The target is the large ribosomal subunit protein bL17 from Chloroflexota, possibly a single domain of it.

Target sequence: MRHRREGYKLGRDKEQREALYRGLMISLIEHRKIKTTITKCKAIQPYIESLITLGRIDNPHNRRMALSRLASKDAMRALFAFAPEQFKDRSSGYTRITKLGPRIGDGAEMAIIELL

Starting nanobody, numbered sequentially along the chain: EVQLVESGGGVVQPGGSLRLSCAASGFKFSVYYMYWYRQAAGIERELIASISIFGRANYVDSVKGRFTISRDNSENTMYLQMNSLRAEDTGLYYCAKAKDLRLSGLTSPPLGDLVWGQGTLVTVSS

All structures and binding outcomes here are computed predictions, not measurements.

## Variant 1: F54L

What happens when F54L replaces an aromatic ring in the binder's CDR2 with a smaller, branched side chain?

Prediction: Predicted affinity decreases sharply. In the starting design, Phe54 rests against Glu30, Asp74 and Ala75, all in target helices. With leucine, the model cannot place the nanobody reliably. Both side chains are hydrophobic, so the site probably depends on the size or flat face of the ring. The starting design remains the running best.

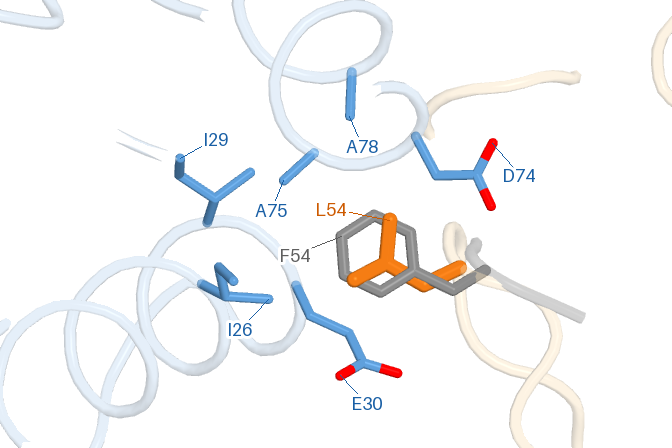
F54L is shown with the old side chain in gray, the new one in orange, and target residues including Glu30, Asp74 and Ala75 in blue. Throughout, dashed lines are the polar contacts of just the one model drawn; the text goes by what most predictions agree on, which may be fewer bonds.

## Variant 2: Y33R/K99I

How does the binder fare with Y33R/K99I, which adds a positive charge to CDR1 and removes one from CDR3?

Prediction: It is more likely to bind, by the model. Binder Arg33 hydrogen-bonds to target His31, as Tyr33 does before the edit, and neither lysine nor isoleucine at 99 has a lasting contact with the target. The visible gain is at binder Leu101, which now lies against target Phe82, Glu85 and Gln86. CDR3 may be settling more closely onto this helical surface, though the effect cannot be assigned to either edit. Both are carried forward.

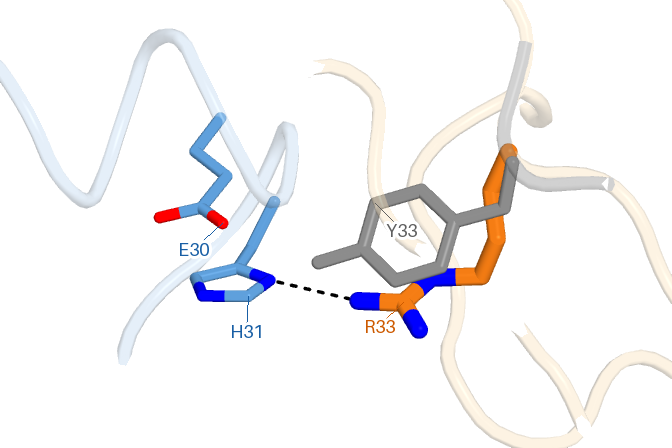
Y33R is shown beside target Glu30 and His31.

## Variant 3: S52G/L106I

What follows from S52G/L106I, which removes a hydroxyl side chain in CDR2 and moves a side chain's branch point in CDR3?

Prediction: The pair is predicted to diminish binding. Binder Ser52 sits against target Glu30 and hydrogen-bonds to it, while glycine does neither. Binder Leu106 leans on target Lys33, but Ile106 only grazes target His31. Binder Leu101 also loses touch with target Glu85. Taking a hydrogen bond from a carboxylate is a plausible cost, as is the looser CDR3 packing. Neither edit is kept.

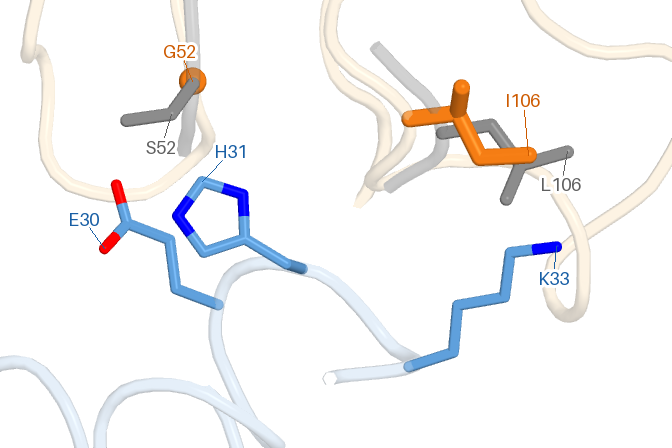
L106I and S52G are shown with target Glu30, His31 and Lys33.

## Variant 4: S108P

What does S108P do by placing a proline in the binder's CDR3?

Prediction: Predicted affinity increases. Neither serine nor proline here makes a persistent target contact. Elsewhere, binder Leu101 gains packing against target Arg32 and gives it up at target Glu85. Binder Leu106 leaves target Lys33, and binder Arg56 loses its packing against target Glu30 while keeping their salt bridge.

These exchanges do not explain the gain. Proline restricts the backbone, so it may hold the loop in a useful shape. S108P joins the running best.

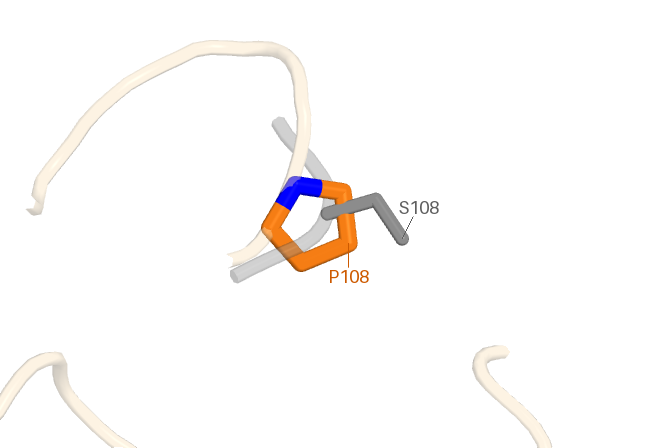
S108P is shown with no target residue near enough to draw.

## Variant 5: R33Y/G105Q

What if R33Y/G105Q restores the CDR1 tyrosine and gives a CDR3 glycine a polar side chain?

Prediction: By the model, this variant is much less likely to bind. Binder position 33 hydrogen-bonds to target His31 with either residue. Binder Gly105 only brushes target His31 and Arg32, whereas Gln105 rests against target Lys33, so the contacts offer no clear reason for the drop. The loop may need glycine's backbone freedom, or arginine may suit position 33 better. The running best keeps Arg33 and Gly105.

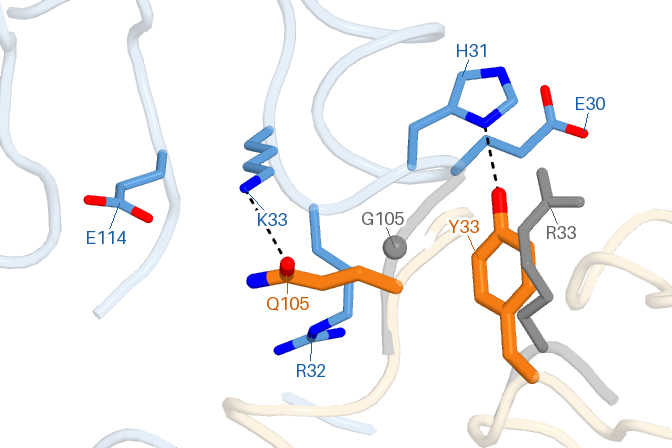
R33Y and G105Q are shown among target Glu30, His31, Arg32, Lys33 and Glu114.

## Variant 6: F54L/R102S

How does F54L/R102S turn out, pairing leucine in CDR2 with a small, neutral residue in CDR3?

Prediction: Predicted affinity decreases greatly. In the running best, Phe54 touches target Ile26, Glu30, Asp74 and Ala75, while Leu54 reaches only Glu30 and Asp74. Binder Arg102, although near the like charge of target Arg96, forms a salt bridge with target Glu114 and lies against target Leu116. Serine keeps none of these contacts.

F54L alone is already very costly in variant 1, so the share due to R102S is unknown. Both edits are dropped.

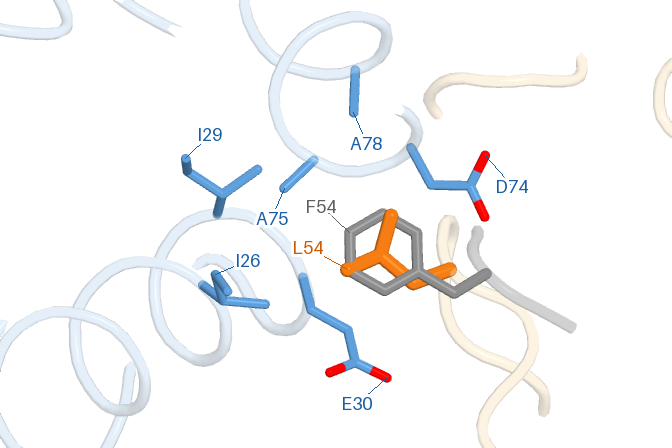
F54L is shown with target Ile26, Ile29, Glu30, Asp74, Ala75 and Ala78.

## Variant 7: R33K/R56T

What is the effect of R33K/R56T, which replaces arginines in CDR1 and CDR2?

Prediction: The model makes this binder less likely to bind. Binder Lys33 keeps the positive charge but loses the hydrogen bond to target His31, perhaps because it lacks arginine's reach and spread of donors. Binder Thr56 hydrogen-bonds to target Glu30, but a neutral hydroxyl cannot supply the charge pairing of the Arg56 salt bridge. Either loss could account for the result, and the running best stands.

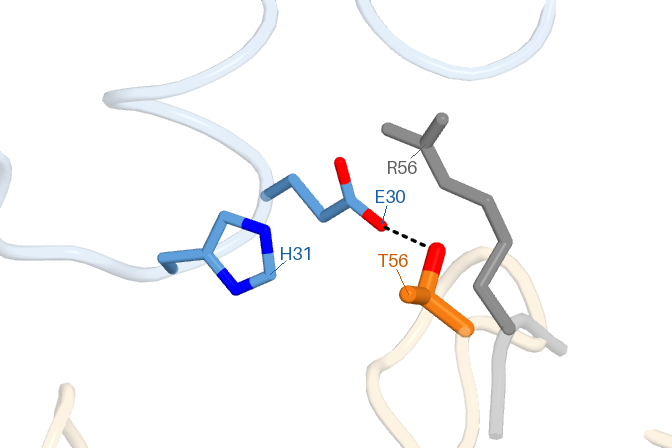
R56T is shown next to target Glu30 and His31.

## Variant 8: V31T

What happens when V31T swaps a methyl group for a hydroxyl in CDR1?

Prediction: Predicted affinity is essentially unchanged. Like valine, binder Thr31 nestles against target Ala81 and Phe82, although binder Leu101 loses its packing against target Arg32. Threonine and valine have nearly the same branched shape, which seems to matter more here than the difference in polarity. The running best retains Val31.

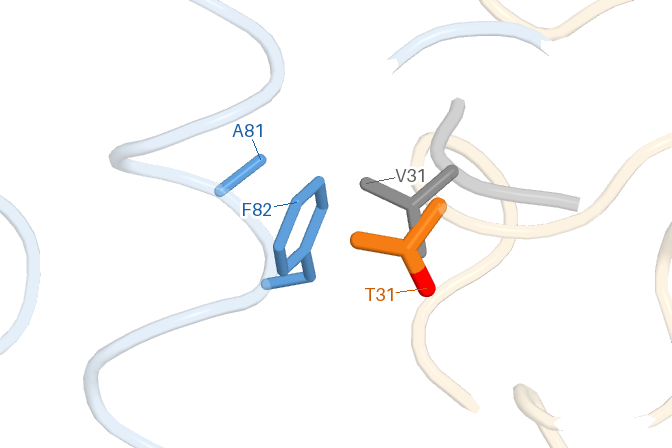
V31T is shown against target Ala81 and Phe82.

## Variant 9: S52R/G105E

How does the binder respond to S52R/G105E, which puts long, charged side chains at small positions in CDR2 and CDR3?

Prediction: The edits are predicted to diminish binding severely. Beforehand, binder Ser52 hydrogen-bonds to target Glu30, and binder Gly105 skims target His31 and Arg32. Afterward, no dependable bound arrangement emerges. Arginine could in principle pair with Glu30, but it may not fit where serine does. Glutamate at 105 could also distort the loop, in line with variant 5, where the glycine is likewise lost. Neither edit is adopted.

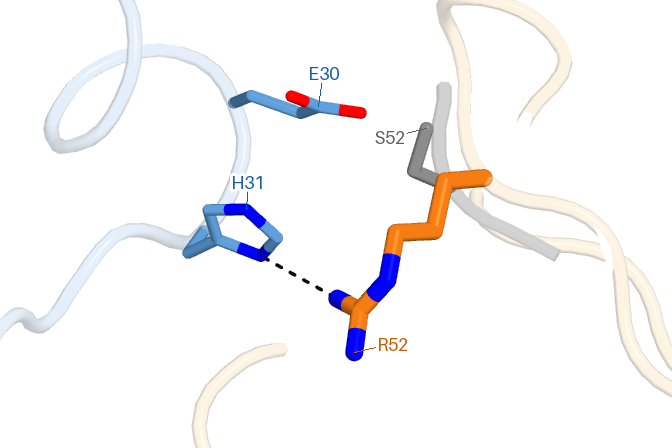
S52R is shown near target Glu30 and His31.

## Variant 10: V31I

What does V31I do by enlarging a hydrophobic side chain in CDR1?

Prediction: The variant is about as likely to bind as the running best, by the model. Binder Ile31 meets the same target residues as valine, Ala81 and Phe82, and its extra carbon finds no new partner. Together with V31T, this suggests that the position tolerates modest changes among beta-branched residues. Val31 stays.

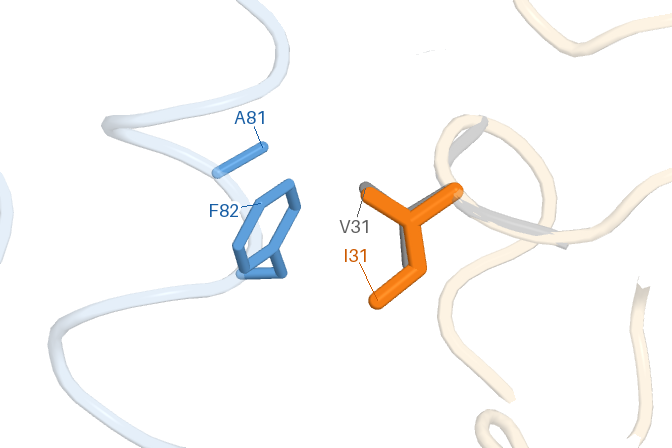
V31I is shown alongside target Ala81 and Phe82.

## Variant 11: F54D

What results when F54D exchanges the CDR2 ring for a short acidic side chain?

Prediction: There is a large decrease in predicted affinity. Binder Phe54 covers target Ile26, Glu30, Asp74 and Ala75, and with aspartate the model finds no convincing complex. The edit removes a broad nonpolar surface and would bring a negative charge close to target Glu30 and Asp74. Repulsion may contribute, but neutral leucine also fares badly, so loss of the ring is the likelier common cause. Phe54 is retained.

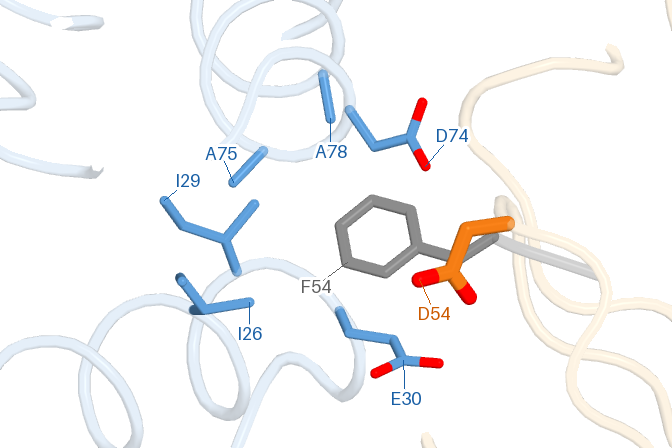
F54D is laid onto the earlier design's pose, near target Ile26, Glu30, Asp74 and Ala75.

## Variant 12: R102D/S104Y

What comes of R102D/S104Y, a charge reversal and an added aromatic ring in CDR3?

Prediction: The binder becomes far less likely to bind, by the model. Its placement is too uncertain for new contacts to be read. Aspartate at 102 would replace the salt bridge to target Glu114 with a meeting of like charges, and nearby target Arg96 evidently does not rescue the variant. Binder Ser104 lightly touches target His31 and Arg32, where tyrosine may be too bulky. Either edit could be responsible, and both are discarded.

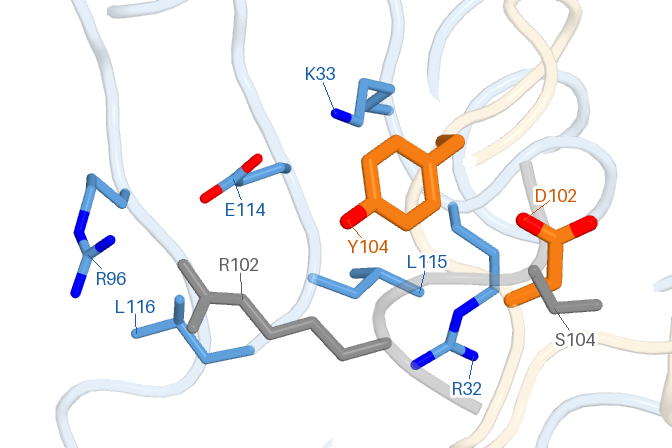
R102D and S104Y are laid onto the earlier design's pose, with target residues including Arg32, Arg96, Glu114 and Leu116.

## Variant 13: S104L

How does S104L, a larger and nonpolar side chain in CDR3, affect the design?

Prediction: It is predicted to diminish binding strongly. Binder Leu104 presses against target Arg32, where serine makes only glancing contact with that residue and target His31. Meanwhile, binder Leu101 loses its packing against target Arg32 and Gln86. The added bulk may push the loop out of position, so that a new contact comes at the expense of existing ones. The running best is unchanged.

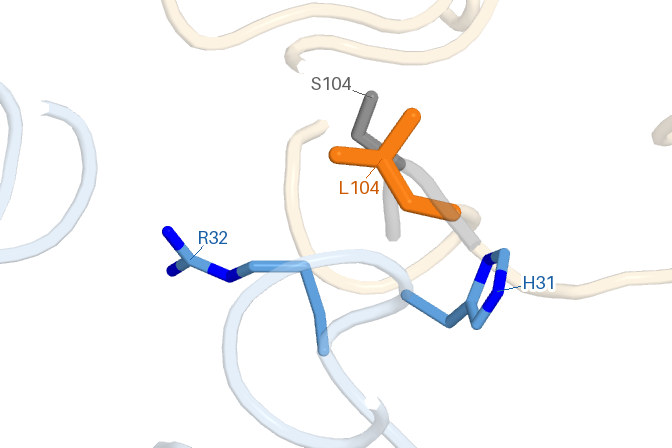
S104L is shown beside target His31 and Arg32.

## Variant 14: S104A/T107Y

What happens with S104A/T107Y, which trims one CDR3 side chain and enlarges another?

Prediction: The pair is predicted to boost binding. Binder Ser104 brushes target His31 and Arg32, Ala104 brushes only Arg32, and neither residue at 107 engages the target consistently.

The gains appear elsewhere. Binder Val31 forms a backbone hydrogen bond to target Arg32, binder Phe54 reaches target Ala78, and binder Leu101 regains target Glu85. Packing is lost between binder Lys28 and target Ala81, and between Leu101 and target Arg32. This suggests a subtle reseating of the nanobody, for which neither edit can be credited alone. Both enter the running best.

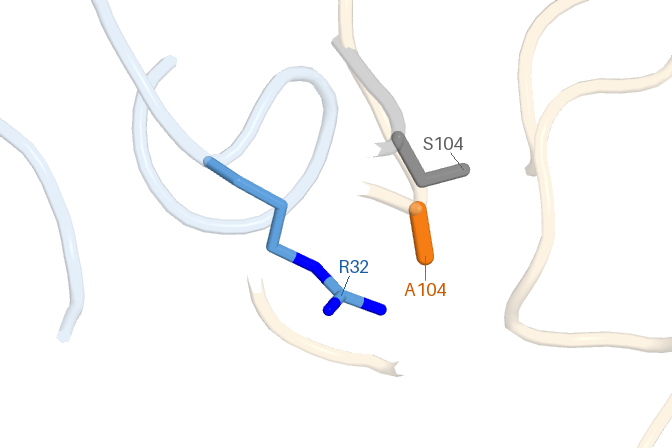
S104A is shown with target Arg32.

## Variant 15: K28V/F54Q

What is the outcome of K28V/F54Q, which makes a CDR1 position nonpolar and a CDR2 position polar?

Prediction: Predicted affinity decreases steeply. In the running best, Lys28 hydrogen-bonds to the backbone of target Ala81, and binder Phe54 lies across target Glu30, Asp74, Ala75 and Ala78. The variant yields no trustworthy complex. Valine's side chain cannot donate that hydrogen bond, and glutamine lacks the ring's broad face. The other edits at 54 make F54Q a likely cause, although K28V may add to it. Neither is kept.

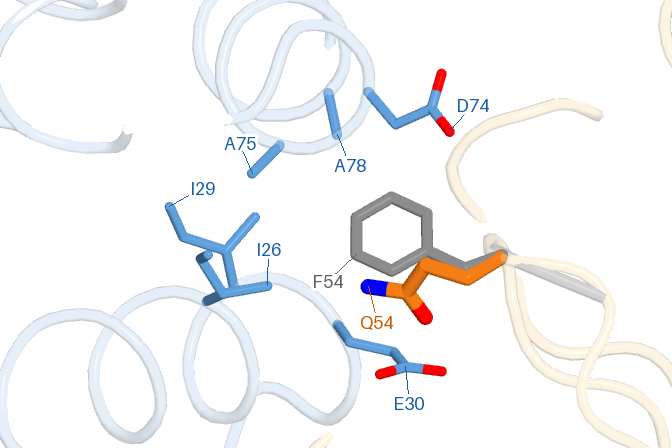
F54Q is laid onto the earlier design's pose, among target residues including Glu30, Asp74, Ala75 and Ala78.

## The resulting design

The overall best is variant 14, which carries Y33R/K99I/S104A/T107Y/S108P. By the model, it is far more likely to bind than the starting nanobody, and its interface is predicted with confidence.

Final sequence: EVQLVESGGGVVQPGGSLRLSCAASGFKFSVYRMYWYRQAAGIERELIASISIFGRANYVDSVKGRFTISRDNSENTMYLQMNSLRAEDTGLYYCAKAIDLRLAGLYPPPLGDLVWGQGTLVTVSS

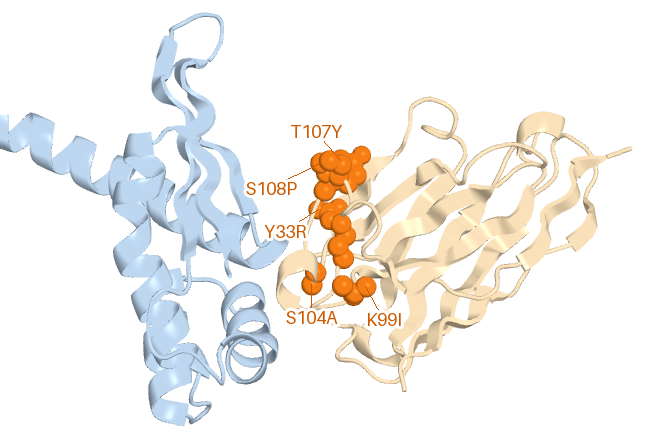
The whole final complex is shown with the target in pale blue, the binder in pale orange, and side chains that differ from the start as orange spheres.

## What this target wants

The predictions favor a CDR2 built around target Glu30. The clearest preference is for binder Phe54, whose ring spans Glu30 and the target helix bearing Asp74, Ala75 and Ala78. Around it, the binder meets Glu30 with a small hydrogen-bond donor at Ser52, nonpolar packing at Ile53 and a salt bridge at Arg56.

In CDR1, the favored design uses long donors, with Lys28 reaching the backbone of target Ala81 and Arg33 reaching target His31. Binder position 31 accepts valine, threonine or isoleucine against target Ala81 and Phe82.

In CDR3, Leu101 lies against target Phe82, Glu85 and Gln86, and its backbone hydrogen-bonds to target Arg32. Binder Leu106 meets target Lys33, and binder Arg102 rests on target Leu116, without the earlier salt bridge to target Glu114. The predictions also favor a small residue at 104 and proline at 108, probably for the sake of loop shape.

They argue most directly against leucine or aspartate at binder position 54 and a bulky residue at 104. Replacing binder Lys28, Arg33, Ser52, Arg56, Arg102, Gly105 or Leu106 also accompanies lower predicted affinity, though that evidence comes only from paired edits.